# Changing a minibinder against a PucR helix-turn-helix protein

The target is a PucR C-terminal helix-turn-helix domain-containing protein from Mycobacteriaceae.

Target sequence: MALEAPEQRDSNVRVFDDSMLGIAAVSAPEVTRKLSEITLGPFNALPSDERLILSETFAVWLDHNGSISEAAAALFCHPNTVRNRLRRIEEHTGRSLTAPRELAELCLAFEIAKRTAS

Starting binder sequence: SSDIEDMLRDLLRDIRRRRRRFRRRRARNGSNGDDDDWIDYMFDVLIEIIEILIELVKLEEERRRQ

Predicted starting complex, target first:
């Protein structure tokens, strides 16, 4: 475990960090904003408090290696609540959390939206 | 912006190399179940993210020339 800790961190995008996304957002601001708007589409029509809860749940789920139960514990809610929130993200974006390209699009879209919110 | 594209392509090469090493280790040492499945999946997701970023940078460069 101790000797392999960096590899576990690497699966959580240690090499892919916020500076890389920040550089892309500054370098291609119009196309990155448009990607986020298209990907999130109907999700962006949800009330702001619901968008925050869903995006937080998504981030925590990723931080806990896709574990519903661990994410629920971290969010102090029932696992069914996490499962329902993730399903709502899929429904409102048309993207599946089990397809690598689609999960990649969601990761980028949420990060870009977070950086452009104000 | 071509500098950003080059940087992203270098990163993509590095991540693909790390994925190959991870898969070779997994093949030699056996799978550790769900943790190794998630790590393998996240390599694929990360590669897609970088590929998307490269395409976005290229589209922005093309937009600026038009």
């Amino acid at each position: 475990m101790a000797l392999e800790a960096p590899e576990q961190r690497d699966s959580n995008v240690r090499v892919f960090d916020d500076s890389m996304l920040g550089i892309a957002a500054v370098s291609a601001p119009e196309v990155t904003r448009k990607l986020s708007e298209i990907t999130l589409g109907p999700f962006n029509a949800l009330p702001s408090d619901e968008r925050l809860i869903l995006s937080e749940t998504f981030a925590v789920w990723l931080d806990h290696n896709g574990s519903i139960s661990e994410a629920a514990a971290a969010l102090f809610c029932h696992p069914n609540t996490v499962r329902n929130r993730l399903r709502r993200i899929e429904e409102h974006t048309g993207r599946s959390l089990t397809a690598p390209r689609e999960l990649a699009e969601l990761c980028l879209a949420f990060e870009i939206a977070k950086r452009t919110a104000s | 912006s071509s500098d950003i594209e080059d940087m992203l392509r270098d990163l993509l090469r590095d991540i693909r190399r790390r994925r190959r090493r991870f898969r070779r280790r997994r093949a030699r040492n056996g799978s550790n179940g769900d943790d190794d499945d998630w790590i393998d999946y996240m390599f694929d997701v990360l590669i897609e993210i970088i590929e998307i970023l490269i395409e976005l940078v290229k589209l922005e460069e093309e937009r600026r020339r038009q």

All structures and outcomes described here were predicted by computation, and none was measured.

## Round 1: V45W

With V45W, the design ranked far lower than the starting binder. V45, on the binder's second helix, had rested against target P100, L103 and A104. The tryptophan touched R101 and A104 instead, and the binder adopted a different pose. The large indole ring probably could not fit the space that valine had filled, so the change was dropped.

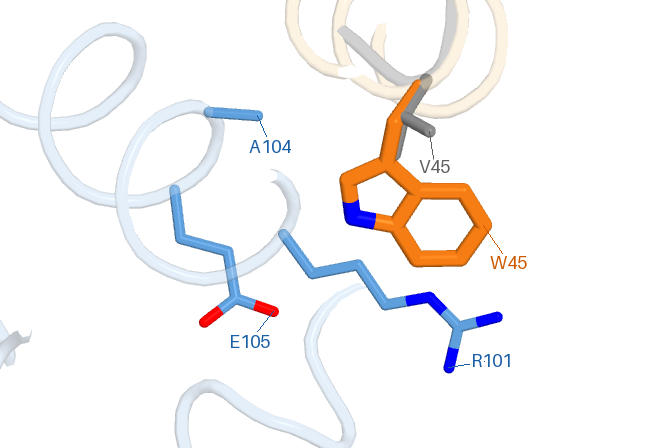
V45W near target R101, A104 and E105, with the old binder laid onto the new pose, the old side chain in gray, the new one in orange and target residues in blue. These views use one predicted model apiece and draw its polar contacts as dashes; only those that persist from model to model count as bonds in the text.

## Round 2: I15W/I49Y

The pair I15W/I49Y was predicted to be severely damaging. I15, on the binder's first helix, had made no lasting target contact, whereas I49, on the second, had lain against target A104 and L108. The variant could not be placed reliably. Crowding by the tyrosine is plausible, but the tryptophan may also have contributed. Neither was kept.

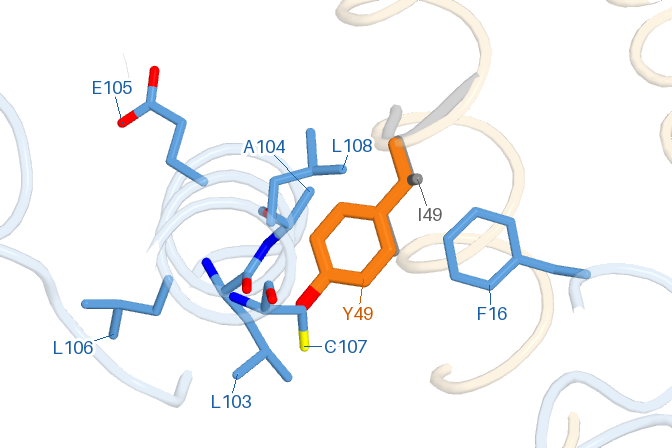
I49Y overlaid on the earlier pose, with target F16 and L103 through L108.

## Round 3: I49D/L53Y

Predicted binding was much weaker with I49D/L53Y, and both were discarded. Binder I49 and L53, a helical turn apart, had shared target L108, with I49 also touching A104 and L53 touching L21. The variant had no dependable pose. A charge and a bulky polar ring could each disturb this hydrophobic patch, and their effects could not be separated.

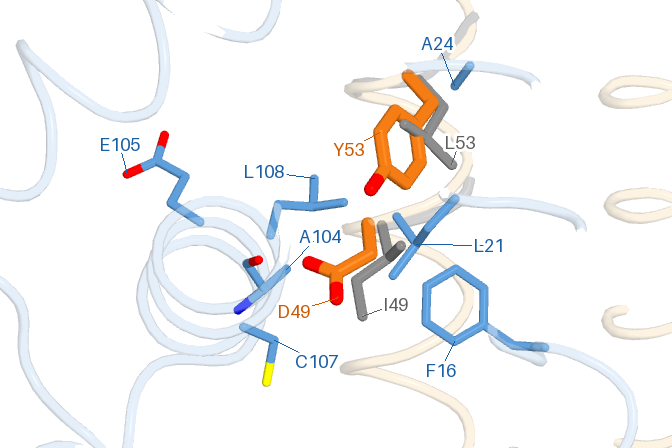
I49D/L53Y overlaid on the earlier pose, with target F16, L21, A104 and L108 among the residues drawn.

## Round 4: V45L

V45L made the modelled interface deteriorate sharply. Valine's fit against target P100, L103 and A104 gave way to an uncertain pose, although leucine is also hydrophobic and only one carbon larger. Together with V45W, this suggested a site with little room to spare. The valine stayed.

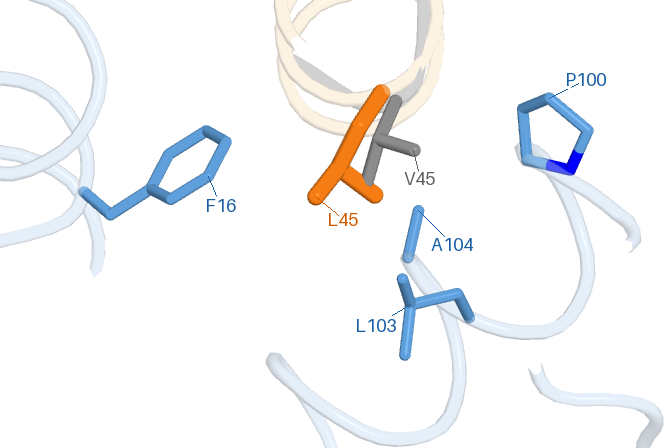
V45L with target F16, P100, L103 and A104.

## Round 5: L46T

L46T was predicted to be neutral. Both leucine and threonine at this second-helix position touched F16 in a target loop, and binder L53 gained a contact with the same ring. A smaller, more polar side chain apparently sufficed here, but the starting binder remained the best design so far.

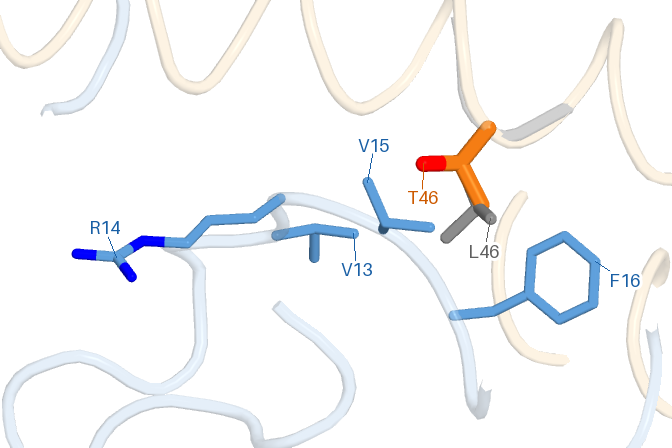
L46T beside target V13, R14, V15 and F16.

## Round 6: D44N

The design carrying D44N ranked higher and became the best design so far. At this second-helix position, asparagine lay against target P100 just as aspartate had, while distant binder I4 picked up a contact with target S27. The contacts did not clearly explain the gain. Possibly a neutral amide was easier than a carboxylate to hold beside the nonpolar proline ring.

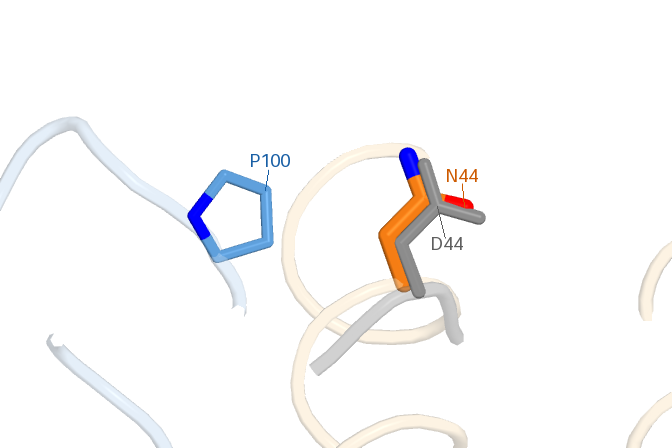
D44N next to target P100.

## Round 7: I52L

On the D44N background, I52L was predicted to be strongly deleterious and was rejected. I52, on the binder's second helix, had nestled among target R101, A104, E105 and L108, but the leucine variant could not be positioned with confidence. These side chains are isomers, with isoleucine branching closer to the backbone, so the loss probably reflected shape.

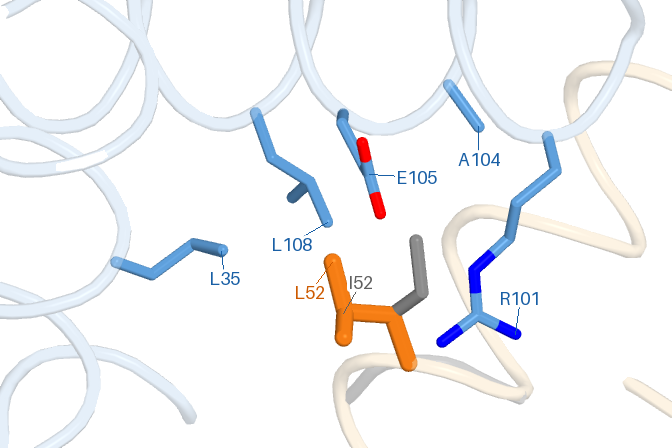
I52L overlaid on the earlier pose, with target L35, R101, A104, E105 and L108.

## Round 8: I49E

I49E gave far weaker predicted binding and was set aside. The isoleucine had covered target A104 and L108, and no trustworthy pose emerged with glutamate. This time position 49 was changed alone, showing that it could account for a large loss by itself. A likely reason is that a carboxylate gives up its surrounding water at considerable cost, which nonpolar neighbors cannot repay.

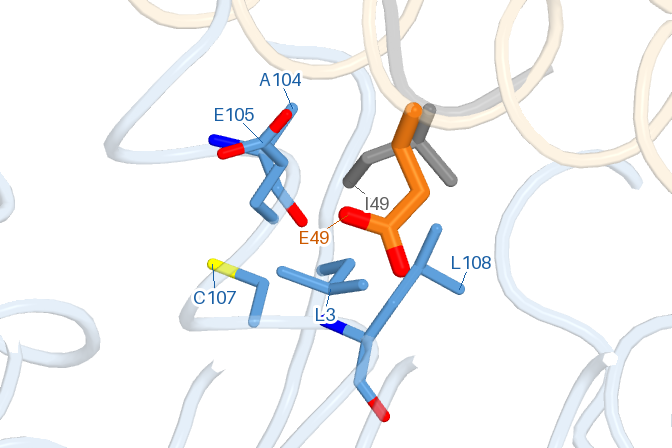
I49E overlaid on the earlier pose, with target L3, A104, E105, C107 and L108.

## Round 9: Y41F/V57I

The modelled interface improved with Y41F/V57I, both on the binder's second helix. Y41 had hydrogen-bonded to the backbone of target loop residues L97 and A99 while touching T98, A99, P100 and L103. Phenylalanine, which lacks the hydroxyl, lost those bonds but stayed against T98, P100 and L103. Binder position 57 only grazed target A28 before and after, and binder I4 lost its contact with S27.

The ring may have mattered more than the hydrogen bonds, which must compete with water. Neither change was tested alone, however, so neither could take the credit. Both were carried forward, making Y41F/D44N/V57I the best design so far.

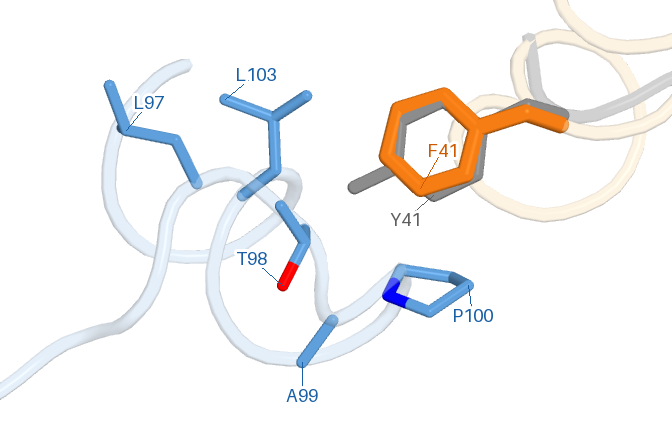
Y41F with target L97, T98, A99, P100 and L103.

## Round 10: L11M

L11M left the ranking essentially unchanged and was not adopted. In the best design so far, L11 on the first helix only brushed target V15, F16 and M20. The flexible methionine settled against M20, and binder L56 gained a contact with target L35. These added contacts brought no clear predicted benefit.

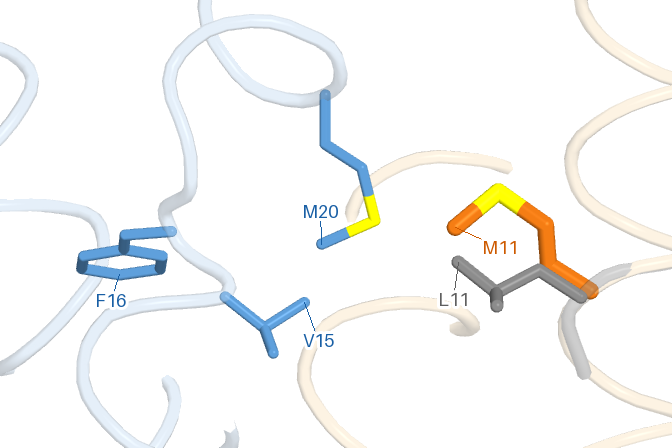
L11M near target V15, F16 and M20.

## Round 11: I49E

Tried on the Y41F/D44N/V57I background, I49E again ranked far lower. Here the isoleucine had touched target F16 as well as A104 and L108. Glutamate gave up these contacts and formed a salt bridge with target R101, while the binder shifted. The ion pair apparently could not replace the hydrophobic fit, and I49 was retained.

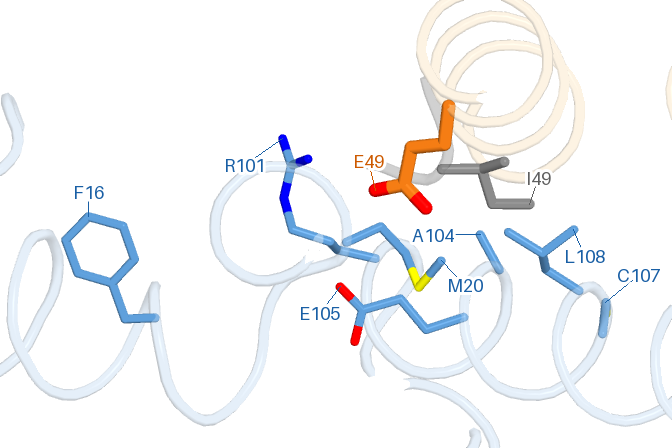
I49E among target residues including F16, R101, A104 and L108.

## Round 12: I49E/K58R

Combining I49E with K58R was predicted to be highly damaging. In place of isoleucine's contacts with target F16, A104 and L108, E49 touched L21 and paired with R101. The pose moved, and binder L56 lost target T32. Neither lysine nor arginine at position 58, further along the second helix, engaged the target consistently. Given the results for I49E alone, the glutamate was the likely cause. Both changes were dropped.

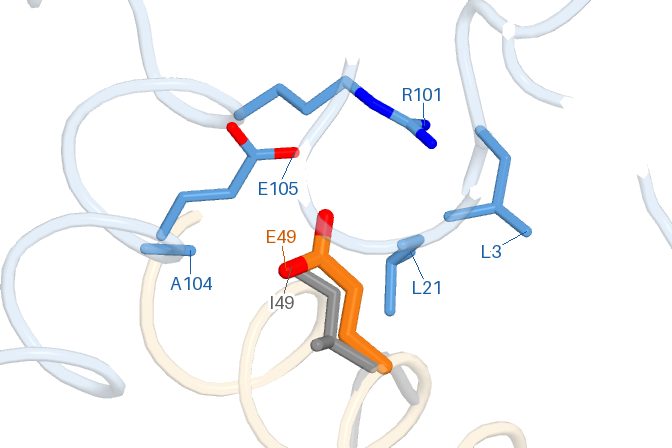
I49E with target L3, L21, R101, A104 and E105, the old binder laid onto the new pose.

## Round 13: E60Q

E60Q was predicted to be tolerated, with no clear gain, and was not kept. Near the end of the binder's second helix, glutamine leaned on target A28 as glutamate had. Binder L59 gained a contact with target V31, while binder R63 came close to the like-charged target K34. The negative charge at position 60 seemed dispensable.

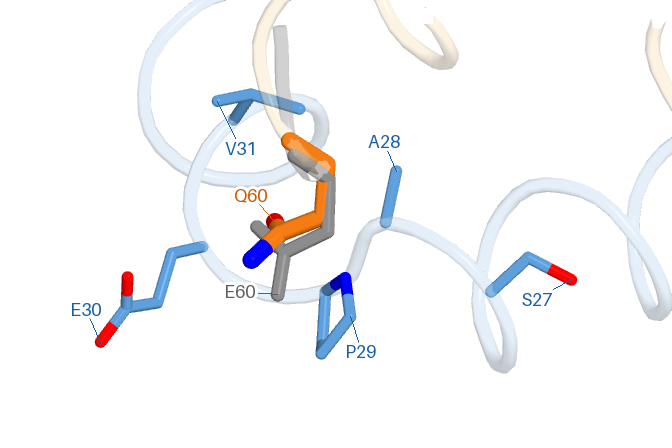
E60Q beside target S27, A28, P29, E30 and V31.

## Round 14: L11M/E60Q

With L11M/E60Q, predicted binding stayed about the same. M11 again lay against target M20, which leucine had only skimmed. Q60 kept the A28 contact and added a hydrogen bond to the backbone of target E30. Two individually neutral changes remained neutral together, and the best design so far stood.

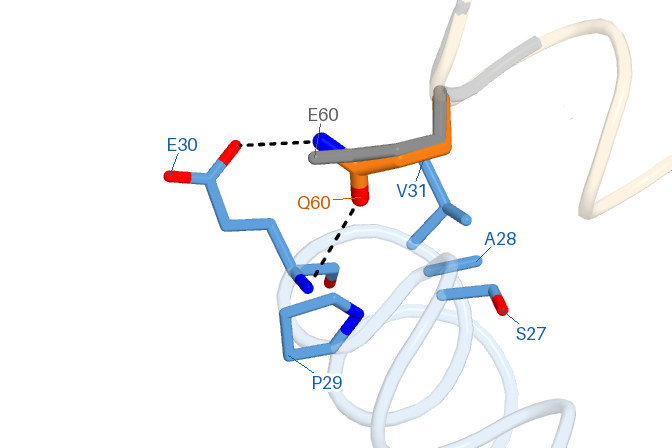
E60Q from the double variant, with target S27 through V31.

## Round 15: I4Q

I4Q made little difference to the modelled interface and was left out. Near the start of the binder's first helix, glutamine preserved isoleucine's contact with target I23 and added a hydrogen bond to S27. That bond may simply have offset the loss of hydrophobic character.

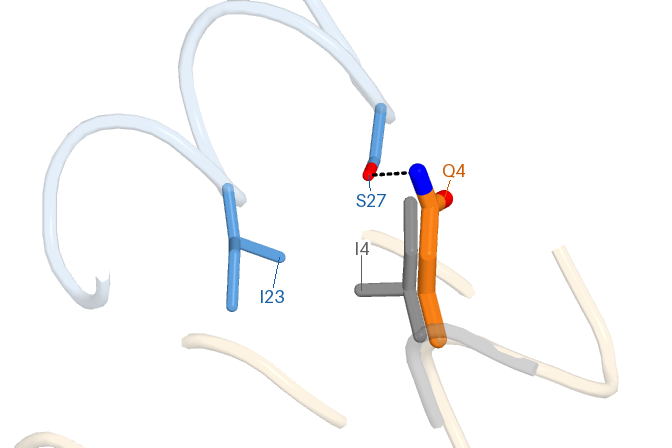
I4Q with target I23 and S27.

## Round 16: R18V

The R18V variant ranked lower and was not carried forward. R18, on the first helix, had formed a salt bridge with target D10 in the starting binder, but by now only lightly touched target E7 and V13. Valine made no persistent contact, although binder I50 gained one with target F16. These contacts explained little. Arginine may have offered a loose attraction to the acidic target residues nearby, or supported the helix better than valine.

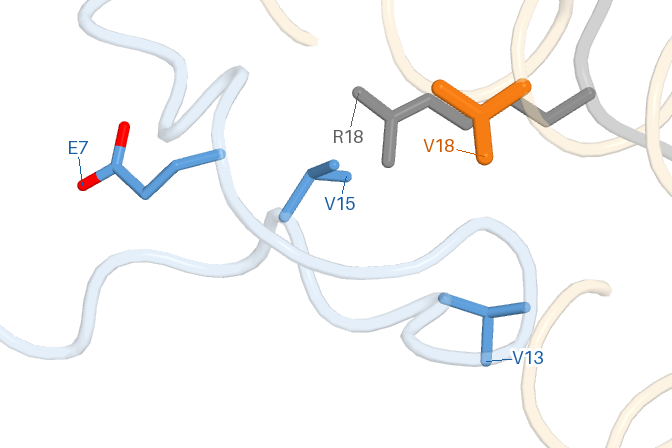
R18V near target E7, V13 and V15.

## The final design

The best design overall carried Y41F/D44N/V57I. It ranked higher than the starting binder, and its interface was predicted with confidence.

Final binder sequence: SSDIEDMLRDLLRDIRRRRRRFRRRRARNGSNGDDDDWIDFMFNVLIEIIEILIELIKLEEERRRQ

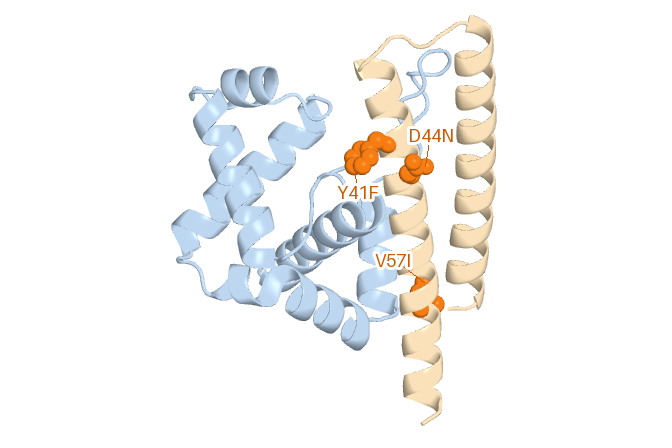
The whole final complex, with the target in pale blue, the binder in pale orange and the side chains changed by Y41F/D44N/V57I as orange spheres.

## What this target wants from a binder

The predictions favor a helix that lays closely fitted hydrophobic side chains along target P100, L103, A104 and L108. Binder V45, I49 and I52 were the most demanding positions tested. They favor a small branched residue at 45 and isoleucine at 49 and 52. Avoid enlarging 45, swapping 52 for leucine, or putting an acid at 49, even one that can reach target R101.

Around this core, the models favor an aromatic ring at binder position 41 and a neutral amide at 44, both beside target P100. The tyrosine hydroxyl appeared unnecessary, though its removal was tested only with V57I. Binder W38 against target W61 and L62, L56 against V31 and T32, and the salt bridge from E48 to R101 extended the modelled interface, but were never varied. L53, which met target F16, L21 and L108, was changed only alongside I49D, so its own requirements remain uncertain.

Binder positions 4, 11, 46 and 60 accepted the substitutions tried, and new contacts there gave no clear predicted advantage. Arginine was favored over valine at 18 despite its light contact. Above all, the predictions favor preserving the shape of the hydrophobic core over adding hydrogen bonds or ion pairs.